A lone histidine sat among the leucines, alanines and charged side chains of this helical site. The target was an HPt domain-containing protein from Arthrobacter, and the binder was a 63-residue minibinder. Every structure and binding outcome here came from computational prediction, and none was measured.

Target sequence: MLPALDEAVFATLAQELRSYPEALQFLADFDSMLPGRISRIGAALECGEGEEMTTALLSLHASAAMAGACELQHSTADALTTIRCSGVPLGYAHQLVLQLTDQAQHFTSSYRAFRHEAL

Starting binder: MSEKARILLRRFVRQAKKVFKQLIESAKSEGNEDFAKLLEELEKKFTEKVKEIDPDYKDEDEN

Here is the predicted structure of the unmutated complex.
Amino acid sequence: MLPALDEAVFATLAQELRSYPEALQFLADFDSMLPGRISRIGAALECGEGEEMTTALLSLHASAAMAGACELQHSTADALTTIRCSGVPLGYAHQLVLQLTDQAQHFTSSYRAFRHEAL
Amino acid sequence: MSEKARILLRRFVRQAKKVFKQLIESAKSEGNEDFAKLLEELEKKFTEKVKEIDPDYKDEDEN
Repeated sequence: MLPALDEAVFATLAQELRSYPEALQFLADFDSMLPGRISRIGAALECGEGEEMTTALLSLHASAAMAGACELQHSTADALTTIRCSGVPLGYAHQLVLQLTDQAQHFTSSYRAFRHEAL
Repeated sequence: MSEKARILLRRFVRQAKKVFKQLIESAKSEGNEDFAKLLEELEKKFTEKVKEIDPDYKDEDEN
């Protein structure tokens, strides 16, 4: 089972930065960008533009990996694999956006509980 | 550019490169050479952008 927020990944980020507050700020920035990044993915899939689809998905994937947002990380990796074949399946953009939106809400809830305990 | 910003950039680049590598290998193994070529071009553009931000960046394959 993938955690919505992997605290071990967060701990690694904080150690690399040598700053717990800066690692928390990265999570805050990541959380605030989620609606826009998911919207970009949805628009790219509706347009069917291969470069933009890859770029939008990669952007969310890499930042999710850094934040410990494991659900988002794995779902975007799976999506990149899916589109590597021909085209975008019918209804795929809608289904993926709903899935990513749900996972973003799970991350936000976990992040807020985590931040509250850290304060 | 601050040290903290360089650390964040390097981590982001590492994750992105891991995904590029996996997708390129998968595309080639399935015979989808057009998609593999698209991904290689995107990775090249990505690396060029990274070097503009951090001129000291060295690709792991270059070491």

The starting design could not be placed on the target with confidence. Each mutant was built on the best design so far, the incumbent, and compared with it.

## Mutant 1: Q15→E

With Q15→E applied, predicted binding was enhanced. The binder now had a credible pose, with the new glutamate on its first helix lying against target A62 and A65. Glutamate is about the size of glutamine, and alanines offer no partner for a charge, so these contacts did not explain the gain. This mutant became the incumbent.

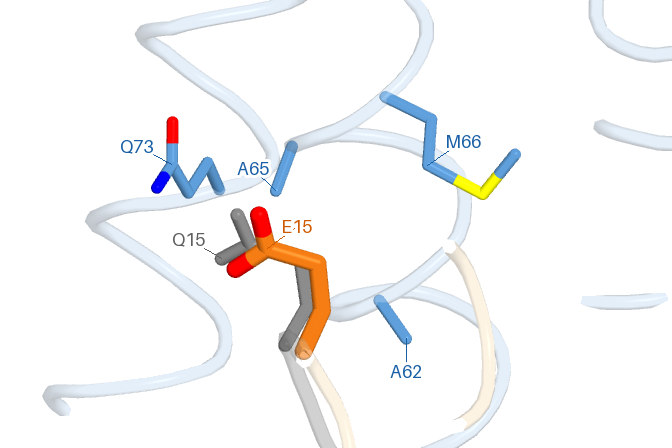
Q15→E near target A62, A65, M66 and Q73, with the old side chain gray, the new one orange and target residues blue. The close-ups each come from a single predicted structure, whose polar contacts are dashed; a bond that most other predictions lack is treated as absent in the text.

## Mutant 2: F35→Y

The predicted affinity for F35→Y was essentially unaltered. On the binder's second helix, tyrosine rested against target R84 as phenylalanine had, and the added hydroxyl found no partner. Elsewhere, binder R14 lost its salt bridge to target E16, with no evident net cost. The incumbent stayed.

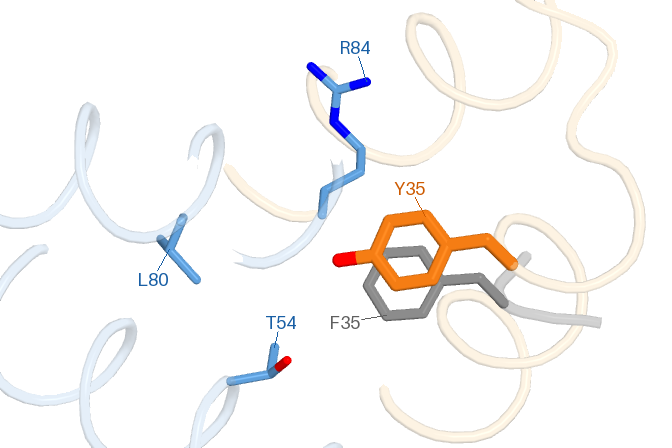
F35→Y with target T54, L80 and R84.

## Mutant 3: L8→V

Carrying L8→V, the binder was predicted to underperform the incumbent. L8, on the first helix, had nestled against a hydrophobic patch of target L17, F26 and M66, and with valine no reliable pose emerged. Valine is shorter and less at home in a helix, so it probably filled the patch poorly. I would read this as a need for the right shape as well as hydrophobicity.

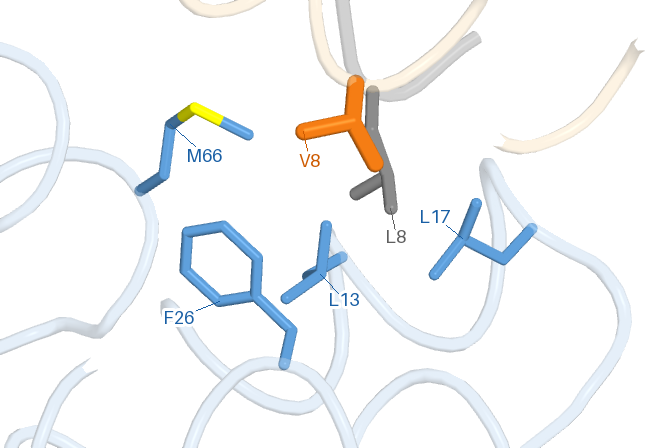
L8→V with target L13, L17, F26 and M66.

## Mutant 4: F12→Y

Between the incumbent and the F12→Y variant, the predictions favored neither. Binder F12, a helical turn beyond L8, had covered target S59, A62 and M66. Tyrosine kept A62 and M66 but let go of S59. The ring apparently supplied the useful packing, and the incumbent kept its phenylalanine.

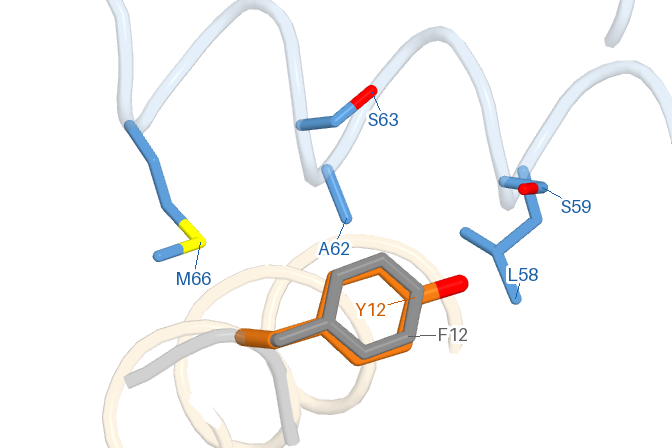
F12→Y with target L58, S59, A62, S63 and M66.

## Mutant 5: E30→R

The bottom line on E30→R was poorer predicted binding. Binder E30, late in the first helix, had formed a salt bridge with target R84, and the mutant had no dependable pose. Reversing the charge presumably turned an attraction into a repulsion between arginines. E30 stayed.

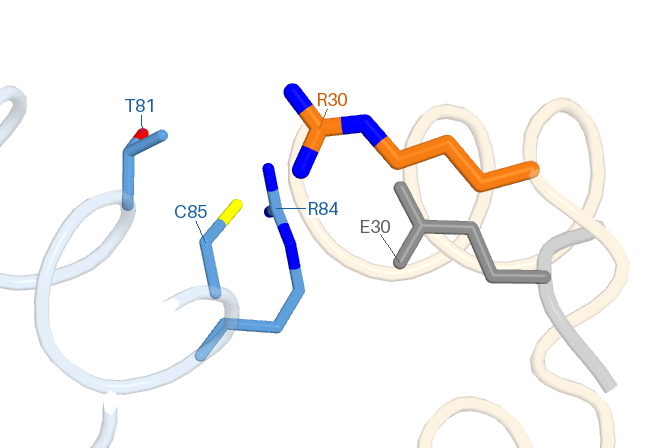
E30→R with target T81, R84 and C85.

## Mutant 6: A27→Y + K45→R

With A27→Y + K45→R applied, modelled binding was reduced. Binder A27, on the first helix, had only grazed target R84, while K45, on the second, had made a salt bridge with target E51. The mutant's placement was uncertain. Arginine keeps the positive charge, so crowding by the tyrosine was a plausible cause, but the mutations were not tested separately. Both were dropped.

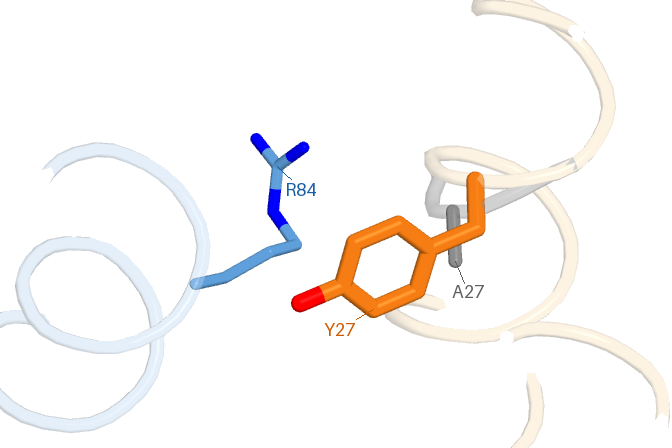
A27→Y with target R84.

## Mutant 7: F12→L + L23→E

Predicted affinity for F12→L + L23→E was compromised, and no trustworthy pose remained. The pair removed the binder's ring from target S59, A62 and M66, and put a charge where L23, on the first helix, had leaned on target L80. Either lost packing or a carboxylate beside a hydrophobic residue could have been responsible. Neither mutation was kept.

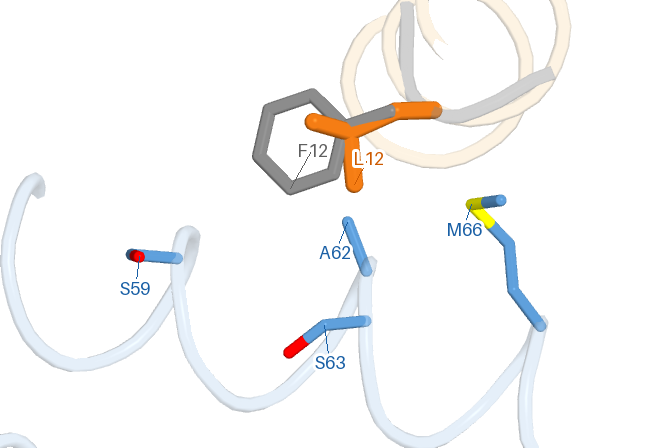
F12→L with target S59, A62, S63 and M66.

## Mutant 8: I7→V

With I7→V included, the binder was expected to track the incumbent closely. Both side chains lay against target E16 and L17 from early in the first helix. Valine retains isoleucine's branching and lacks just one carbon, which this spot apparently did not need. I7 remained.

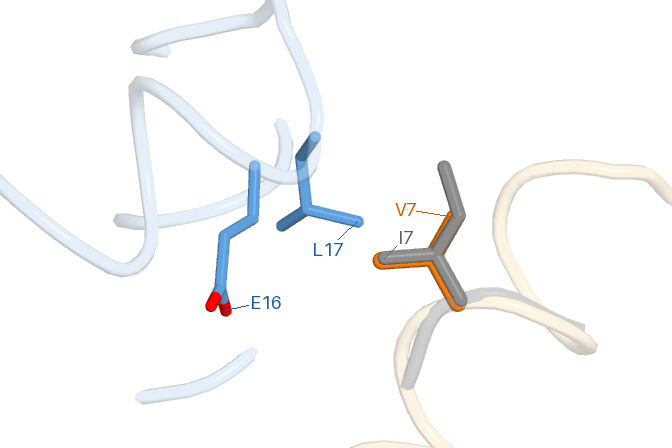
I7→V with target E16 and L17.

## Mutant 9: A16→T + V19→A

Of the incumbent and the A16→T + V19→A variant, the better predicted binder was the variant. On the first helix, A16 had rested on target L58, and V19 on target L58 and H61. Afterwards T16 only brushed target A62, and A19 only skimmed L58 and H61.

Lighter contact did not obviously account for a gain. A smaller residue at 19 may have let the helix settle more comfortably, but neither mutation could be credited alone. Both were carried forward.

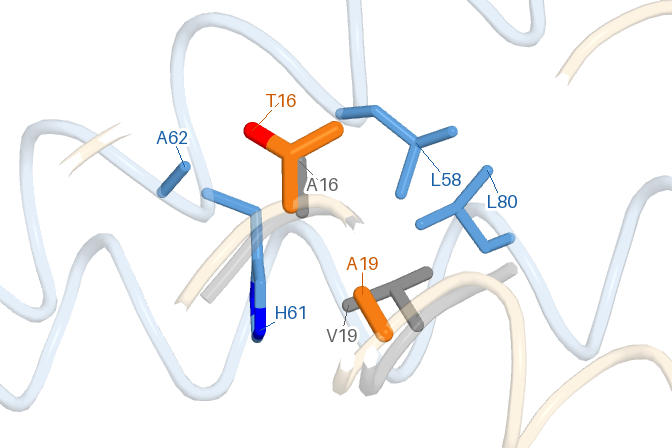
A16→T + V19→A with target L58, H61, A62 and L80.

## Mutant 10: F12→M + A19→S

For F12→M + A19→S, the upshot was much poorer predicted binding, with no convincing pose. Flexible methionine replaced the binder's flat ring over target S59, A62 and M66, while serine brought a hydroxyl close to target L58 and H61. This fitted a preference for an aromatic residue at 12, although the leucine and methionine tried there had each come with another mutation. The incumbent stood.

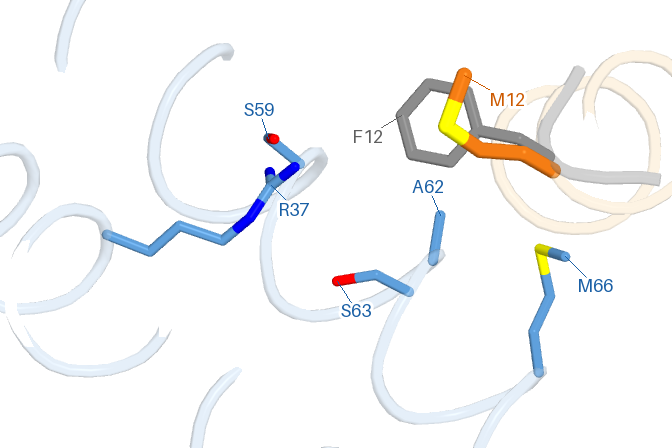
F12→M with target R37, S59, A62, S63 and M66.

## Mutant 11: I7→H + E15→Q

Once I7→H + E15→Q was applied, computed binding fell sharply and the pose became unreliable. Histidine put a polar ring where binder I7 had met target E16 and L17. Glutamine, in place of the glutamate against target A62 and A65, undid the mutation that had first given a credible pose. That made the reversion a likely contributor, though histidine's share was unknown. Both were discarded.

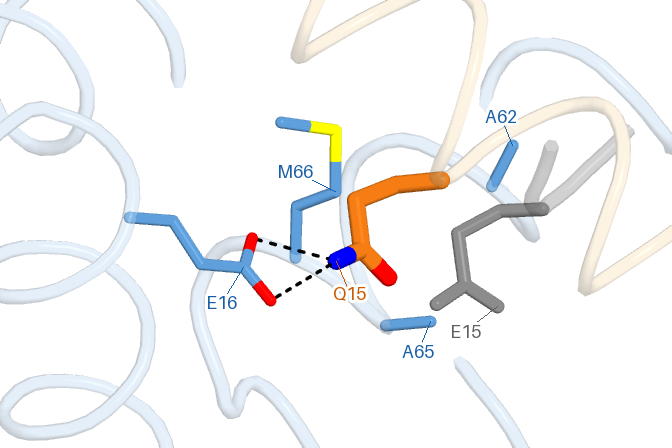
E15→Q with target E16, A62, A65 and M66.

## Mutant 12: L8→Q

The expected affinity for L8→Q was severely compromised. The binder lost its leucine against target L17, F26 and M66, and could no longer be placed reliably. Glutamine has enough reach, but its amide would give up water for a patch with little hydrogen bonding to offer. Together with the valine result, this suggested that both shape and nonpolar character mattered, and L8 stayed.

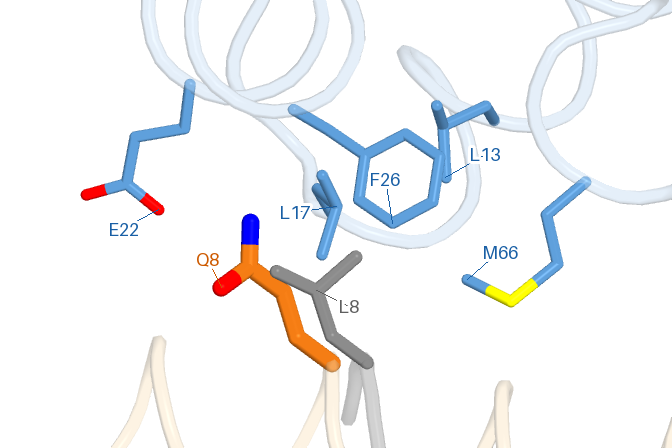
L8→Q with target L13, L17, E22, F26 and M66.

## Mutant 13: L23→W

As long as it carried L23→W, the binder was predicted to trail the incumbent by a wide margin. Binder L23 had sat against target L80, whereas tryptophan gave no credible arrangement. Since tryptophan is also hydrophobic, its bulk was the likelier problem, perhaps holding the helix away from the target. It was not kept.

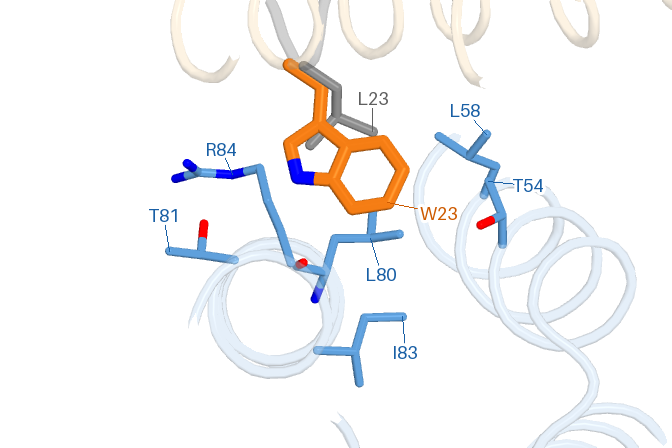
L23→W with target T54, L58, L80, T81, I83 and R84.

## Mutant 14: E15→Y + F35→L

Of the incumbent and the E15→Y + F35→L variant, the predictions preferred the incumbent by far. The mutant had no settled pose. It had swapped the binder's glutamate against target A62 and A65 for a large ring, and the ring against target R84 for an aliphatic side chain. The earlier sensitivity of position 15 cast suspicion on the tyrosine, but the effects could not be separated. Neither mutation was retained.

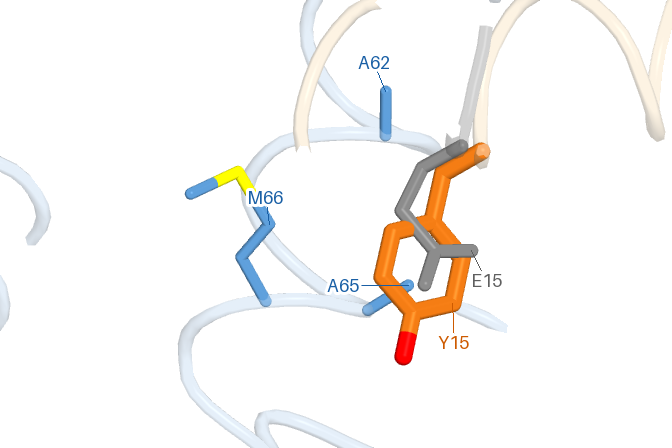
E15→Y with target A62, A65 and M66.

## Mutant 15: L8→M + L23→I

The verdict on L8→M + L23→I was far poorer predicted binding. These conservative swaps altered the binder leucines facing target L17, F26 and M66 at one site and target L80 at the other, and left the pose in doubt. Methionine is more flexible than leucine, and isoleucine branches closer to the backbone. At least one site seemed to depend on leucine's particular shape, so both leucines stayed.

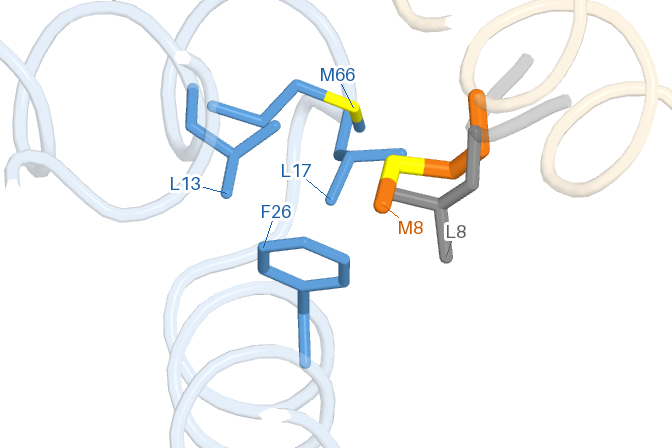
L8→M with target L13, L17, F26 and M66.

## Mutant 16: L38→F

With L38→F applied, predicted binding was greatly enhanced. L38, on the binder's second helix, had hardly reached target E51, while phenylalanine lay against both G50 and E51. Glycine has no side chain and leaves a helix's backbone exposed, which suits a flat ring. The larger residue probably filled space that leucine had left empty. This mutant became the incumbent.

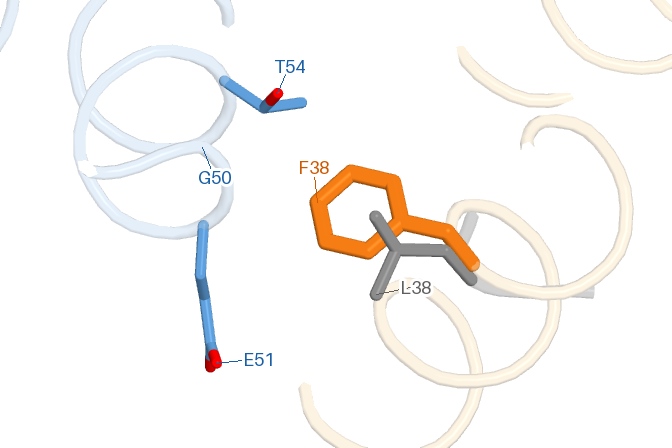
L38→F with target G50, E51 and T54.

## Mutant 17: K4→S

Modelled affinity for K4→S was about unchanged. Near the start of the binder's first helix, K4 had hydrogen-bonded to the backbone of target L17 and lain against L17 and E22. Serine gave those up for a hydrogen bond to E22, apparently an even trade. The incumbent kept K4.

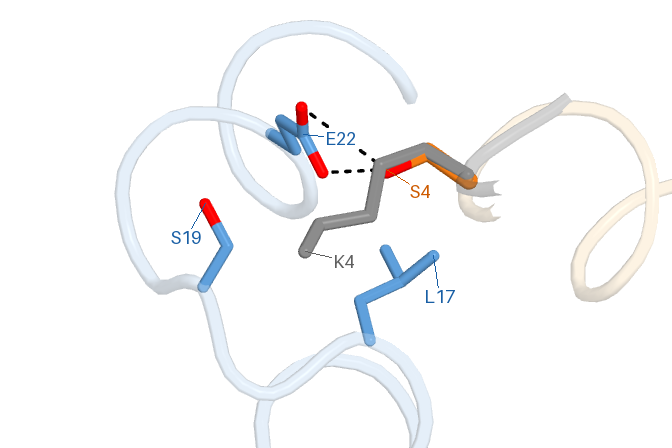
K4→S with target L17, S19 and E22.

## Mutant 18: F20→I

With F20→I included, the binder was predicted to stay level with the incumbent. Either side chain met target L58 from the middle of the first helix, so hydrophobic contact seemed sufficient there without a ring. F20 was retained.

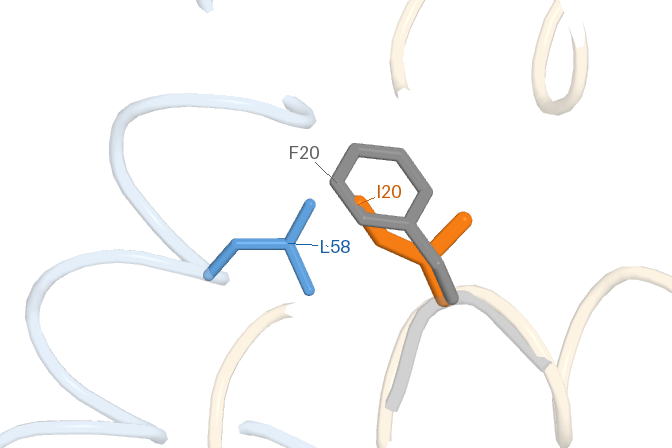
F20→I with target L58.

## Mutant 19: K4→S + F35→S

Of the incumbent and the K4→S + F35→S variant, the stronger predicted binder was the variant. Binder S4 again traded lysine's contacts for a hydrogen bond to target E22. S35 still touched target R84, as the ring had, and binder S26 gained a hydrogen bond to that arginine.

Because K4→S alone had been neutral on the same incumbent, the gain pointed to F35→S, at least alongside S4. Removing the ring may have given R84 room to reach S26. Both mutations were kept.

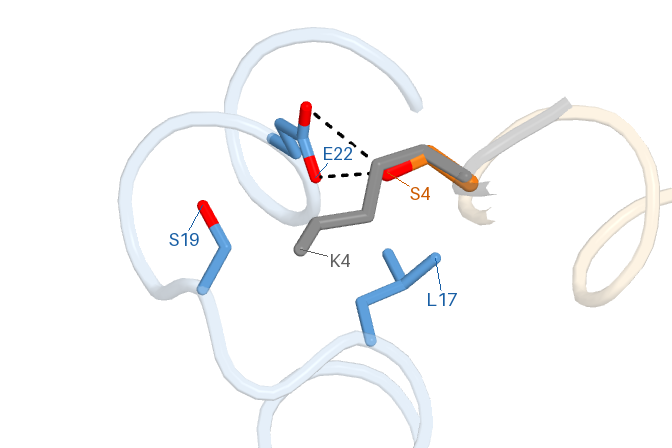
K4→S with target L17, S19 and E22.

## The overall best

That last mutant was the best design, with a confidently modelled interface and far better predicted binding than the start. It carried K4→S + Q15→E + A16→T + V19→A + F35→S + L38→F.

Final binder: MSESARILLRRFVRETKKAFKQLIESAKSEGNEDSAKFLEELEKKFTEKVKEIDPDYKDEDEN

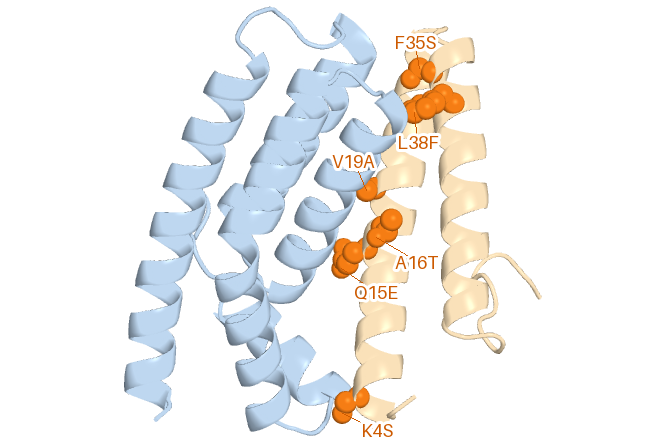
The final complex, with the target pale blue, the binder pale orange and side chains that differ from the start as orange spheres.

## What this target wants

Along the binder's first helix, the predictions favored leucine at 8 against target L17, F26 and M66, an aromatic ring at 12 over target A62 and M66, and leucine at 23 against target L80. They favored glutamate at 15, beside target A62 and A65, for reasons the contacts left unclear. Threonine at 16 and alanine at 19 were favored as a pair. On the second helix, they strongly preferred phenylalanine to leucine at 38, over target G50 and E51, with binder L42 alongside on target E51 and T54.

Polar partners completed the modelled interface. Target R84 paired with binder E30 and S26, with a small serine at 35 nearby. Target E16 paired with binder R11 and R14, and target E51 with binder K45. There was some latitude at binder positions 4 (lysine or serine), 7 (isoleucine or valine) and 20 (phenylalanine or isoleucine).

The predictions argued against a shorter or polar residue at 8, tryptophan at 23, and a positive charge at 30 facing target R84. More tentatively, since those mutations came in pairs, they discouraged removing the ring at 12, replacing the glutamate at 15 or adding bulk at 27.